Designing an antibody against a transketolase-like pyrimidine-binding domain

The target is a transketolase-like pyrimidine-binding domain-containing protein, and the sequence shown may be just one of its domains.

Target sequence: MMSHTNTQRHNSRARFFQGLIKLAEKDSSIILLTNDVGYSFVEKFAQLYPKQFLNCGIMEQTITGIAAGLALAGKKPYYYSMIPFVIMRNYEQLRNDILLQGLNVKLVAVQGGESYKFLGESHNMVCDDEDIKLLTHLPVDIYIPGEEGDVVEKTVEATYNIQKPAYIRL

The site lies near the C-terminal end, between D129 and R169. It includes a strand running from D141 to Y143, helices bearing I132 and T136 and spanning V151 to N161, and the neighboring loops. The binder is an antibody Fv.

Starting design: VH: EVQLVESGGGLVQPGGSLRLSCAASGFKLTTASIHWVRQAPGKGLEWVASINPRLKSTSYADSVKGRFTISADTSKNTAYLQMNSLRAEDTAVYYCARSLSILRKDLEFDYWGQGTLVTVSS VL: DIQMTQSPSSLSASVGDRVTITCRASQSISTDLAWYQQKPGKAPKLLIYSADVLESGVPSRFSGSRSGTDFTLTISSLQPEDFATYYCQQDSSNSATFGQGTKVEIK

The two are predicted to dock like this:
């Protein structure tokens, strides 16, 4: 019972990755990047498309540079991790290598729930919308799709088709 | 089944006020931006105002700045346009519309309401 | 402010014709342009976003293209249901700006 309730809290994540899996089936230029953490949705993508998946370990600054290089080479990188690892530990590289250059990189971030609080503030935000506050002065589109209606599926489609940097909080 | 339903239009004298409502269903306002776009009879489309209900940030066309106020009540999933000091040139069908980005302009309006007519005449 | 100049203001064409509508931005807007169709008495409907991406459910006879600051909506084979007014809209500034519209009449 508890596991079903917790799974439903993150319905947007499952729906986003189902959409990304469908796109990756038809587009081999999609590359999923992550730092060395166990995410259930990432494991399914990696199993289905091992040539389109890169687990770079705990090297967020390097992952950001790899994503920029992939975008310059014509690939469509998606960097998925917890919020601090997607936009904070790598902030200078994100700002300079991706955002100010307008590169087609999708930054896909999640906030840890109550079960992840034991990892402390290094894995979580210290205030509501801290991520948005950090990004608001930078040239990046921001999406926070909820779970109602078609907003998740529309976000997957729009961000895939719009070849600009985007930040997507799931 | 995303829907936007406008209401509150009608006939009003110059200098008067109206409040328009845009009731949203099938999504939460906190996941999107809401816009008002108007169309005078026989004329083209004119953007009026925008709100990001999550951030409570707003923007307005110069033609309505100082007279119109856009707002949102996320608990009722409804956006509003308070129109004051109305003029004849404000006569139009007022549409509300949705866009998916909550910050920065990726402002394609993927869903529109049916519109509500506002007529400003004596 | 970014101005959108849309042309022609109206045109008449026959079923089956190829129809082209253009929109010019006063400055670079990259690919931040959308096209809408509006039938009389109805709300506008999104056809194309990001200059050339077809919205879901829109027939494939509609297409968009870009050359610099010039944007084109093409209807490859006009159908009776395509009688409508078409608007471009830039979405790269702090405000949305629409073109003046193009009325397409079927002869």
């Amino acid at each position: 019972m508890m596991s079903h309730t917790n799974t439903q809290r993150h319905n947007s994540r499952a729906r986003f990755f189902q959409g990304l899996i469908k796109l990756a089936e038809k587009d081999s230029s999609i590359i999923l990047l992550t730092n060395d953490v166990g995410y259930s949705f990432v494991e399914k993508f990696a199993q289905l498309y091992p040539k389109q998946f890169l687990n770079c370990g705990i090297m967020e600054q390097t992952i950001t540079g790899i994503a920029a290089g992939l975008a310059l080479a014509g690939k469509k990188p998606y960097y998925y991790s917890m919020i601090p690892f997607v936009i904070m530990r790598n902030y200078e590289q994100l700002r300079n290598d991706i955002l100010l250059q307008g590169l087609n990189v999708k930054l896909v971030a999640v906030q840890g729930g109550e079960s992840y609080k034991f990892l402390g503030e290094s894995h979580n935000m210290v205030c509501d919308d801290e991520d948005i506050k950090l990004l608001t002065h930078l040239p990046v589109d921001i999406y926070i799709p909820g779970e109602e209606g078609d907003v998740v599926e529309k976000t997957v489609e729009a961000t895939y088709n719009i070849q600009k940097p985007a930040y997507i909080r799931l | 089944e995303v829907q936007l339903v406008e209401s509150g239009g009608g006939l009003v004298q110059p200098g008067g006020s109206l409040r328009l409502s845009c009731a949203a269903s099938g999504f939460k306002l906190t996941t999107a931006s809401i816009h008002w776009v108007r169309q005078a009879p026989g004329k083209g489309l004119e953007w009026v105002a925008s709100i990001n209900p999550r951030l409570k940030s707003t923007s307005y066309a110069d033609s309505v700045k100082g007279r119109f106020t856009i707002s949102a009540d996320t608990s009722k999933n409804t956006a509003y346009l308070q129109m004051n000091s109305l003029r004849a040139e404000d006569t139009a069908v007022y549409y509300c519309a949705r866009s998916l980005s909550i910050l920065r302009k990726d402002l394609e309006f993927d869903y529109w309401g049916q519109g509500t007519l506002v007529t400003v005449s004596s | 402010d970014i101005q959108m100049t849309q042309s022609p203001s109206s045109l008449s064409a026959s079923v089956g014709d190829r129809v082209t509508i253009t929109c010019r931005a006063s400055q670079s807007i990259s690919t931040d342009l959308a096209w809408y169709q509006q039938k009389p008495g109805k709300a506008p409907k999104l056809l194309i976003y990001s200059a050339d991406v077809l919205e879901s459910g829109v027939p494939s006879r509609f297409s968009g293209s870009r050359s610099g600051t010039d944007f084109t909506l093409t209807i490859s084979s006009l159908q009776p249901e395509d009688f409508a007014t078409y608007y471009c809209q830039q979405d790269s500034s702090n405000s949305a700006t629409f073109g003046q519209g193009t009325k397409v009449e079927i002869k």

Numbering is sequential along each chain, so every residue numbered 129 or above belongs to the target. Each variant is built on the running best and compared with it, and its mutations carry forward only if it does better. All structures and binding effects here are computed estimates that experiments would need to confirm.

1. The first variant is heavy-chain I102F/Y111H with light-chain S56T. I102 packs against target I142 and I144, Y111 hydrogen-bonds to D150, and S56 grazes E157. Is this variant predicted to bind worse? Result: Yes, worse. F102 keeps the old contacts and T56 hydrogen-bonds to E157, but H111 loses D150. Heavy-chain G26, K28 and R98 also let go of G149, E148 and D150, suggesting that this edge of the interface loosens.

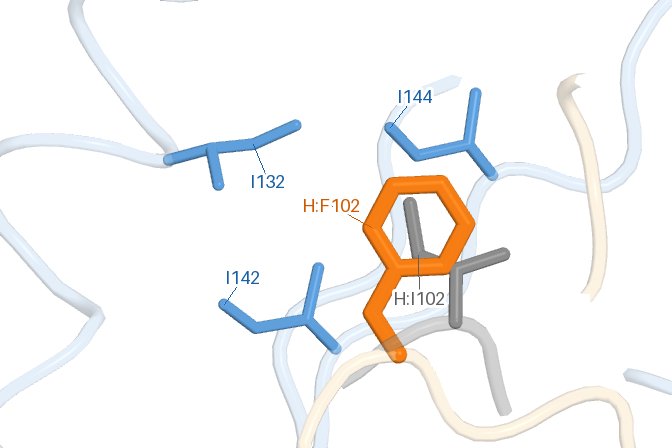
Heavy-chain I102F beside target I132, I142 and I144, with the old side chain gray, the new one orange and target residues blue. These views use one predicted model apiece and draw its polar contacts as dashes; the text goes by what most predictions agree on, which may be fewer bonds.

2. In heavy-chain K28S/S101T/K105G/D106S, K28 starts against target E148 and K105 barely reaches the target. S101 hydrogen-bonds to the I142 backbone and packs on Y143, while D106 hydrogen-bonds to Y143 close to the like-charged D141. True or false: these mutations are expected to favor binding. Result: False; predicted binding is about the same. G105 gains a backbone hydrogen bond to D141 and T101 stays against Y143, but the old hydrogen bonds disappear and both new serines touch only lightly. Gains and losses may cancel.

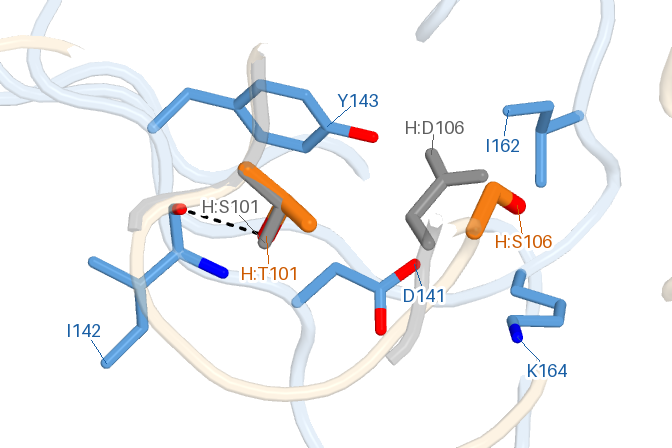
Heavy-chain S101T/D106S near target D141, I142, Y143, I162 and K164.

3. Next comes heavy-chain S101Y/L103Y with light-chain Y49I/S56G. S101 and L103, in CDR-H3, both hold the target strand at I142. Y49, a framework residue, packs on A158 and I162 and hydrogen-bonds to N161, while S56 grazes E157. In the model, does this set improve binding, or is it a liability? Result: It's a major liability. No reliable bound structure emerges, so contacts cannot explain it. Crowding at position 101 and the loss of the Y49 ring are both plausible causes.

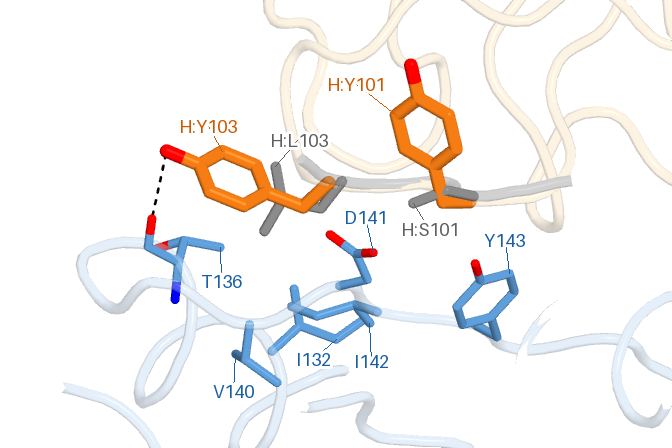
Heavy-chain L103Y/S101Y with target T136, D141, I142 and Y143.

4. Heavy-chain I102N/L103V with light-chain D32H alters two residues that pack on target I142 and pair with its backbone, along with D32, which forms a salt bridge to K164. True or false: this variant is predicted to bind less tightly than the running best. Result: True, far less tightly. Again the binder cannot be placed with confidence. Polar asparagine probably suits the target's isoleucines poorly, but the shorter valine and the removed charge could also contribute.

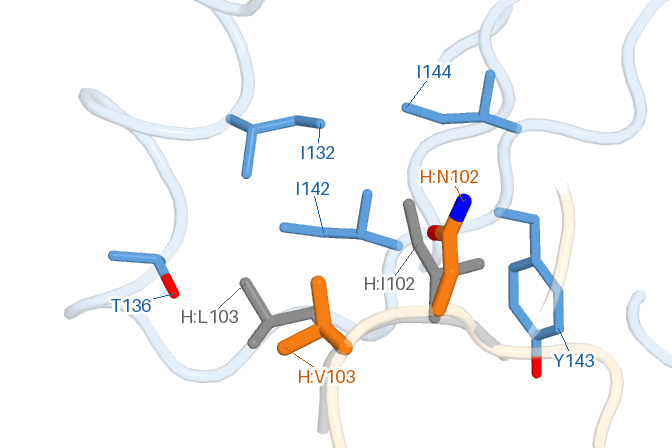
Heavy-chain L103V/I102N with target I132, T136, I142 and I144.

5. Consider heavy-chain T31V/L103Y with light-chain V53T. T31 rests on target I144 and P145, L103 on T136 and I142, and V53 on N161. Is the prediction better, worse or a tie? Result: Tie. All three positions keep their packing partners, and Y103 trades the backbone pairing with I142 for a hydrogen bond to the T136 backbone. A ring evidently fits here, so L103Y alone is unlikely to explain variant 3.

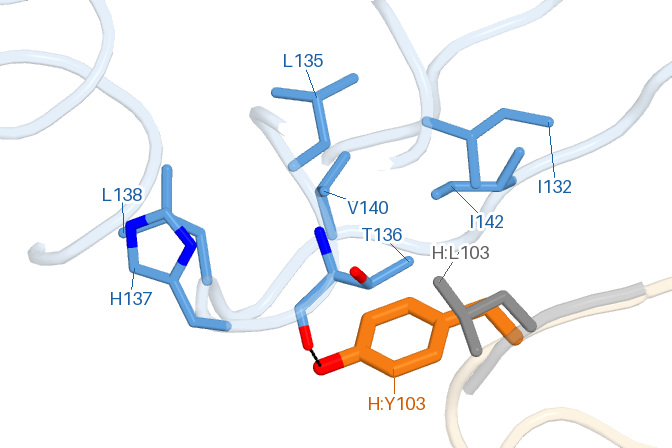
Heavy-chain L103Y among target I132, T136, V140 and I142.

6. Heavy-chain I34M/D106S comes with light-chain V53A. I34 has no stable target contact, D106 hydrogen-bonds to Y143 beside the acidic D141, and V53 packs on N161. Is this variant expected to bind worse? Result: No, better, and it becomes the running best. S106 hydrogen-bonds to D141, A53 still meets N161, and M34 stays off the target. Heavy-chain Y111 gains packing on K154, while R98 loses its salt bridge to D150. Relieving repulsion at D141 may help, although D106S also appeared in the tied variant 2.

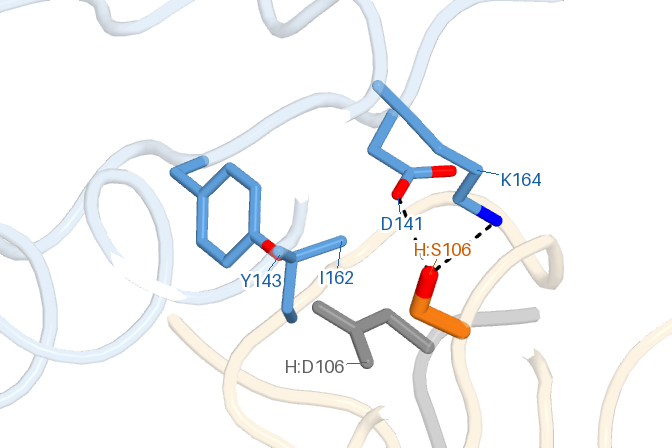
Heavy-chain D106S near target D141, Y143, I162 and K164.

7. In heavy-chain T31S/L55I/K105G, the original residues lie against target I144 and P145, against I132, and just within reach of D141, respectively. True or false: the model favors this variant over the running best. Result: False; the two are about level. S31 hydrogen-bonds to the I144 and P145 backbone, G105 bonds to D141 through its own backbone, and I55 keeps I132. Lost packing, from position 31 on I144 and heavy-chain Y111 on K154, may offset the new bonds.

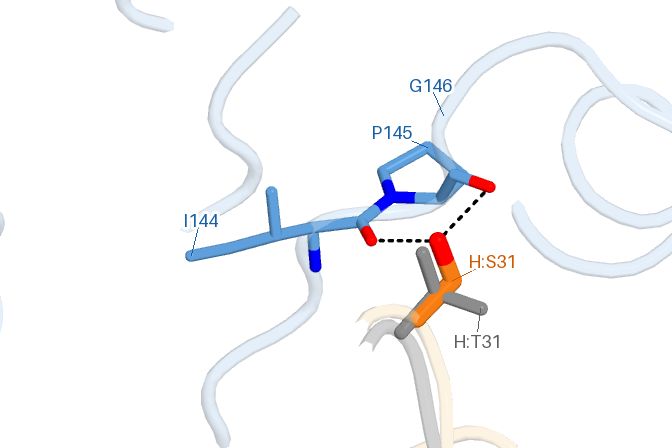
Heavy-chain T31S beside target I144, P145 and G146.

8. Now take heavy-chain R54G/S101F with light-chain S56A. R54, in CDR-H2, forms a salt bridge with target D129 and packs on I144. S101 sits against I142 and Y143, and S56 brushes E157. Does this set improve predicted binding, or is it a liability? Result: It's a large liability. G54 loses its contacts, F101 barely meets the strand, and heavy-chain packing on I144 and K154 thins elsewhere. The missing salt bridge may matter, and this is another steep drop with an aromatic residue at 101.

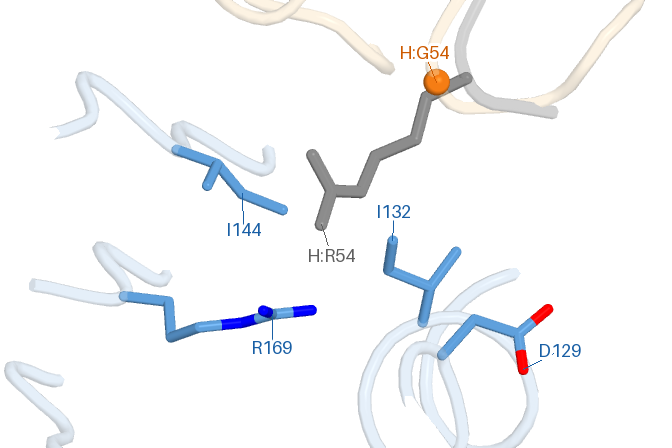
Heavy-chain R54G with target D129, I132, I144 and R169.

9. Heavy-chain F27E/S106D is joined by light-chain E55D. F27 lightly touches target E148 and V151, S106 hydrogen-bonds to D141, and E55 forms a salt bridge with K154. True or false: this variant is modelled as binding less tightly. Result: False; binding is roughly equal. E27 hydrogen-bonds to the G146 backbone and D55 keeps the salt bridge, while D106 and heavy-chain T31 lose their contacts. Either restoring aspartate at 106 costs little, or the other changes compensate.

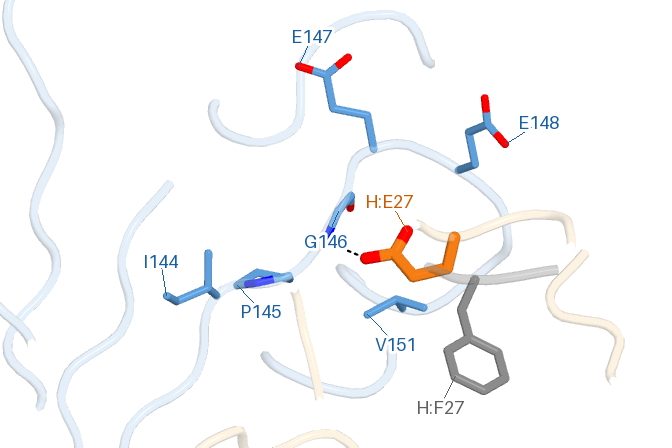
Heavy-chain F27E near target G146, E148 and V151.

10. Light-chain D32Q/Y49T changes the salt-bridge partner of target K164 and the tyrosine that covers A158, N161 and I162. Tag its predicted binding as better, worse or a tie. Result: Worse. Q32 only skims K164, and T49 only skims N161. Glutamine lacks the charge and threonine lacks the reach, so either or both may weaken the hold on this helix and the loop after it.

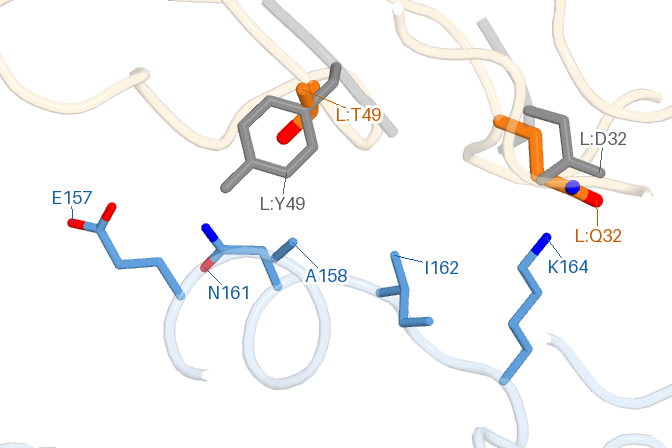
Light-chain Y49T/D32Q with target A158, N161, I162 and K164.

11. This variant is heavy-chain R54K/R98P/S106Y with light-chain S56T. R54 pairs with target D129, R98 lies near the like-charged K154, S106 hydrogen-bonds to D141, and S56 grazes E157. Is it predicted to bind worse? Result: Yes, worse. K54 preserves the salt bridge and T56 bonds to E157, but neither P98 nor Y106 holds a steady contact. Proline may distort the base of CDR-H3, and tyrosine may be too large to replace serine beside D141.

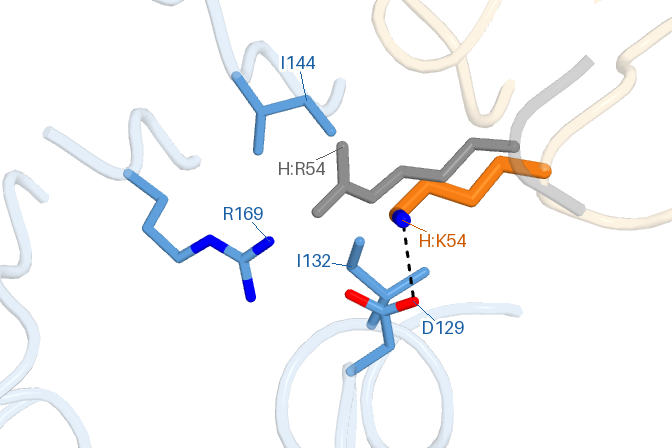
Heavy-chain R54K with target D129, I132, I144 and R169.

12. Heavy-chain F27M/K28Q/L103I is combined with light-chain A53Y. F27 brushes target E148, K28 packs on it, L103 lies on I142, and A53 meets N161. True or false: these mutations are expected to favor binding. Result: False; they are predicted to disfavor it. M27 and Q28 both hydrogen-bond to E148, I103 packs on T136 and I142, and Y53 stays on N161. These contacts do not explain the decline, though as in variant 4, position 103 carries a beta-branched side chain.

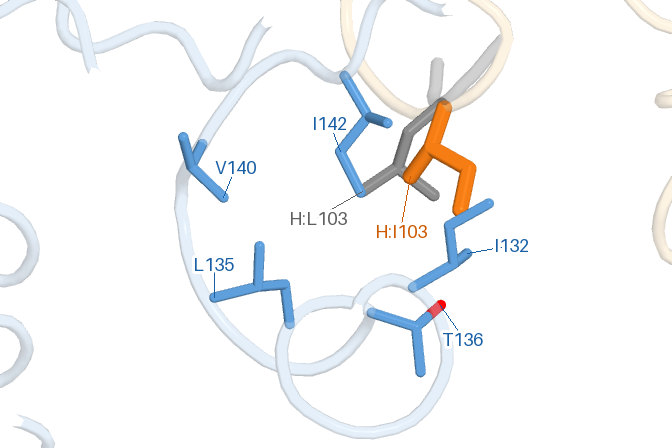
Heavy-chain L103I among target I132, T136, V140 and I142.

13. In heavy-chain T31S/R104G, T31 begins against target I144 and P145, and R104 has no steady contact in the running best. Does the pair improve modelled binding, or is it a liability? Result: It improves binding and is carried forward. S31 hydrogen-bonds to the I144 and P145 backbone. G104 hardly touches the target, but its neighbors K105 and S106 gain backbone hydrogen bonds to D141, while heavy-chain Y111 lets go of D150 and K154. Since T31S also appeared in a tie, glycine may be helping by letting the loop settle against the strand.

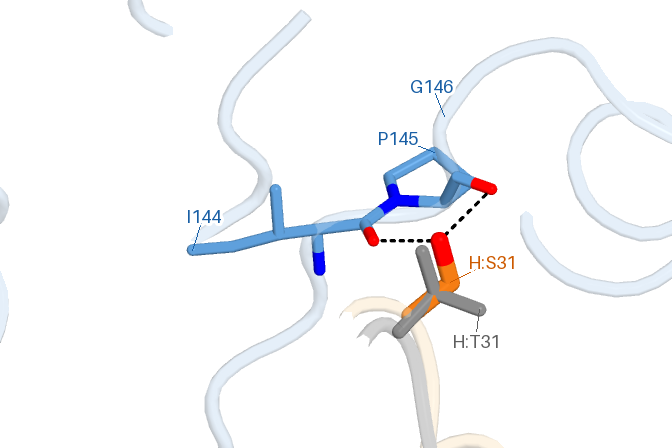
Heavy-chain T31S next to target I144, P145 and G146.

14. Heavy-chain S101T/L103H/K105G/E108Q falls entirely within CDR-H3. S101 contacts target I142 and Y143, L103 packs on T136 and I142, K105 bonds to D141 through its backbone, and E108 has no stable contact. True or false: this variant is predicted to bind less tightly. Result: False; it binds more tightly in the model and becomes the running best. T101 packs on D141 and Y143 and hydrogen-bonds to Y143. H103 adds a hydrogen bond to the T136 backbone while keeping the pairing with I142, which Y103 gave up. G105 retains its bond, and Q108 grazes A158 and I162. A closer polar fit is a likely reason, though no mutation is isolated.

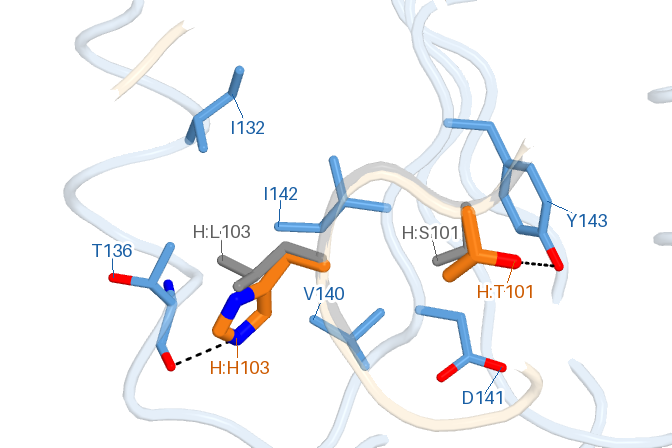
Heavy-chain L103H/S101T with target T136, D141, I142 and Y143.

15. Heavy-chain L55F/I102L changes L55, which packs on target I132 and K133, and I102, which packs on I142 and I144. Is the prediction better, worse or a tie? Result: Tie. F55 keeps I132, and L102 keeps I144 and the backbone pairing with I142. Some packing is lost, but both positions remain hydrophobic, which may be enough.

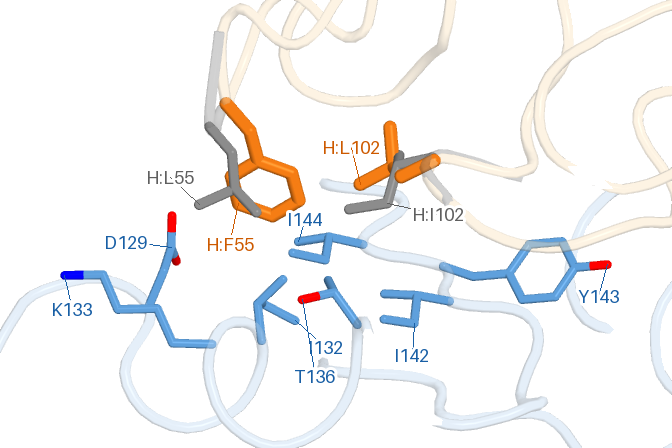
Heavy-chain I102L/L55F near target I132, K133, I142 and I144.

The best design overall is variant 14, predicted to bind far better than the start and with a confidently modelled interface. It carries heavy-chain T31S/I34M/S101T/L103H/R104G/K105G/D106S/E108Q and light-chain V53A.

Final design: VH: EVQLVESGGGLVQPGGSLRLSCAASGFKLTSASMHWVRQAPGKGLEWVASINPRLKSTSYADSVKGRFTISADTSKNTAYLQMNSLRAEDTAVYYCARSLTIHGGSLQFDYWGQGTLVTVSS VL: DIQMTQSPSSLSASVGDRVTITCRASQSISTDLAWYQQKPGKAPKLLIYSADALESGVPSRFSGSRSGTDFTLTISSLQPEDFATYYCQQDSSNSATFGQGTKVEIK

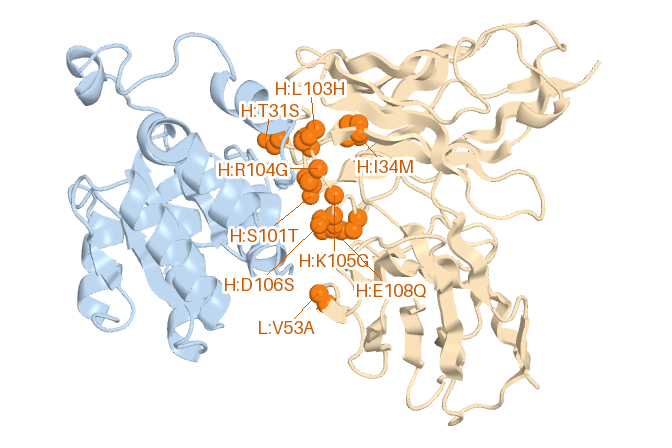
The whole final complex, with the target pale blue, the binder pale orange and side chains that differ from the start as orange spheres.

The predictions favor a binder whose CDR-H3 lies along the target's D141 to Y143 strand and pairs with the I142 backbone. On the heavy chain, that means serine or threonine at 101, an aliphatic residue at 102, and at 103 a side chain such as histidine that packs on I142 and hydrogen-bonds to T136. Small residues at 104 to 106 appear to suit D141. Around this core, the favored designs keep heavy-chain L100 against Y143, V151 and K154, a positive charge at 54 for D129, a hydrophobic residue at 55 for I132, and a small one at 31 for P145. They also keep light-chain Y49 across A158, N161 and I162, with acidic residues at light-chain 32 for K164 and at light-chain 55 and heavy-chain 110 for K154.

The predictions argue against aromatics at heavy-chain 101, asparagine at 102, beta-branching at 103, proline at 98 and glycine at 54, and against giving up light-chain D32 and Y49. Each of these changes came with other mutations, so the individual warnings remain inferences.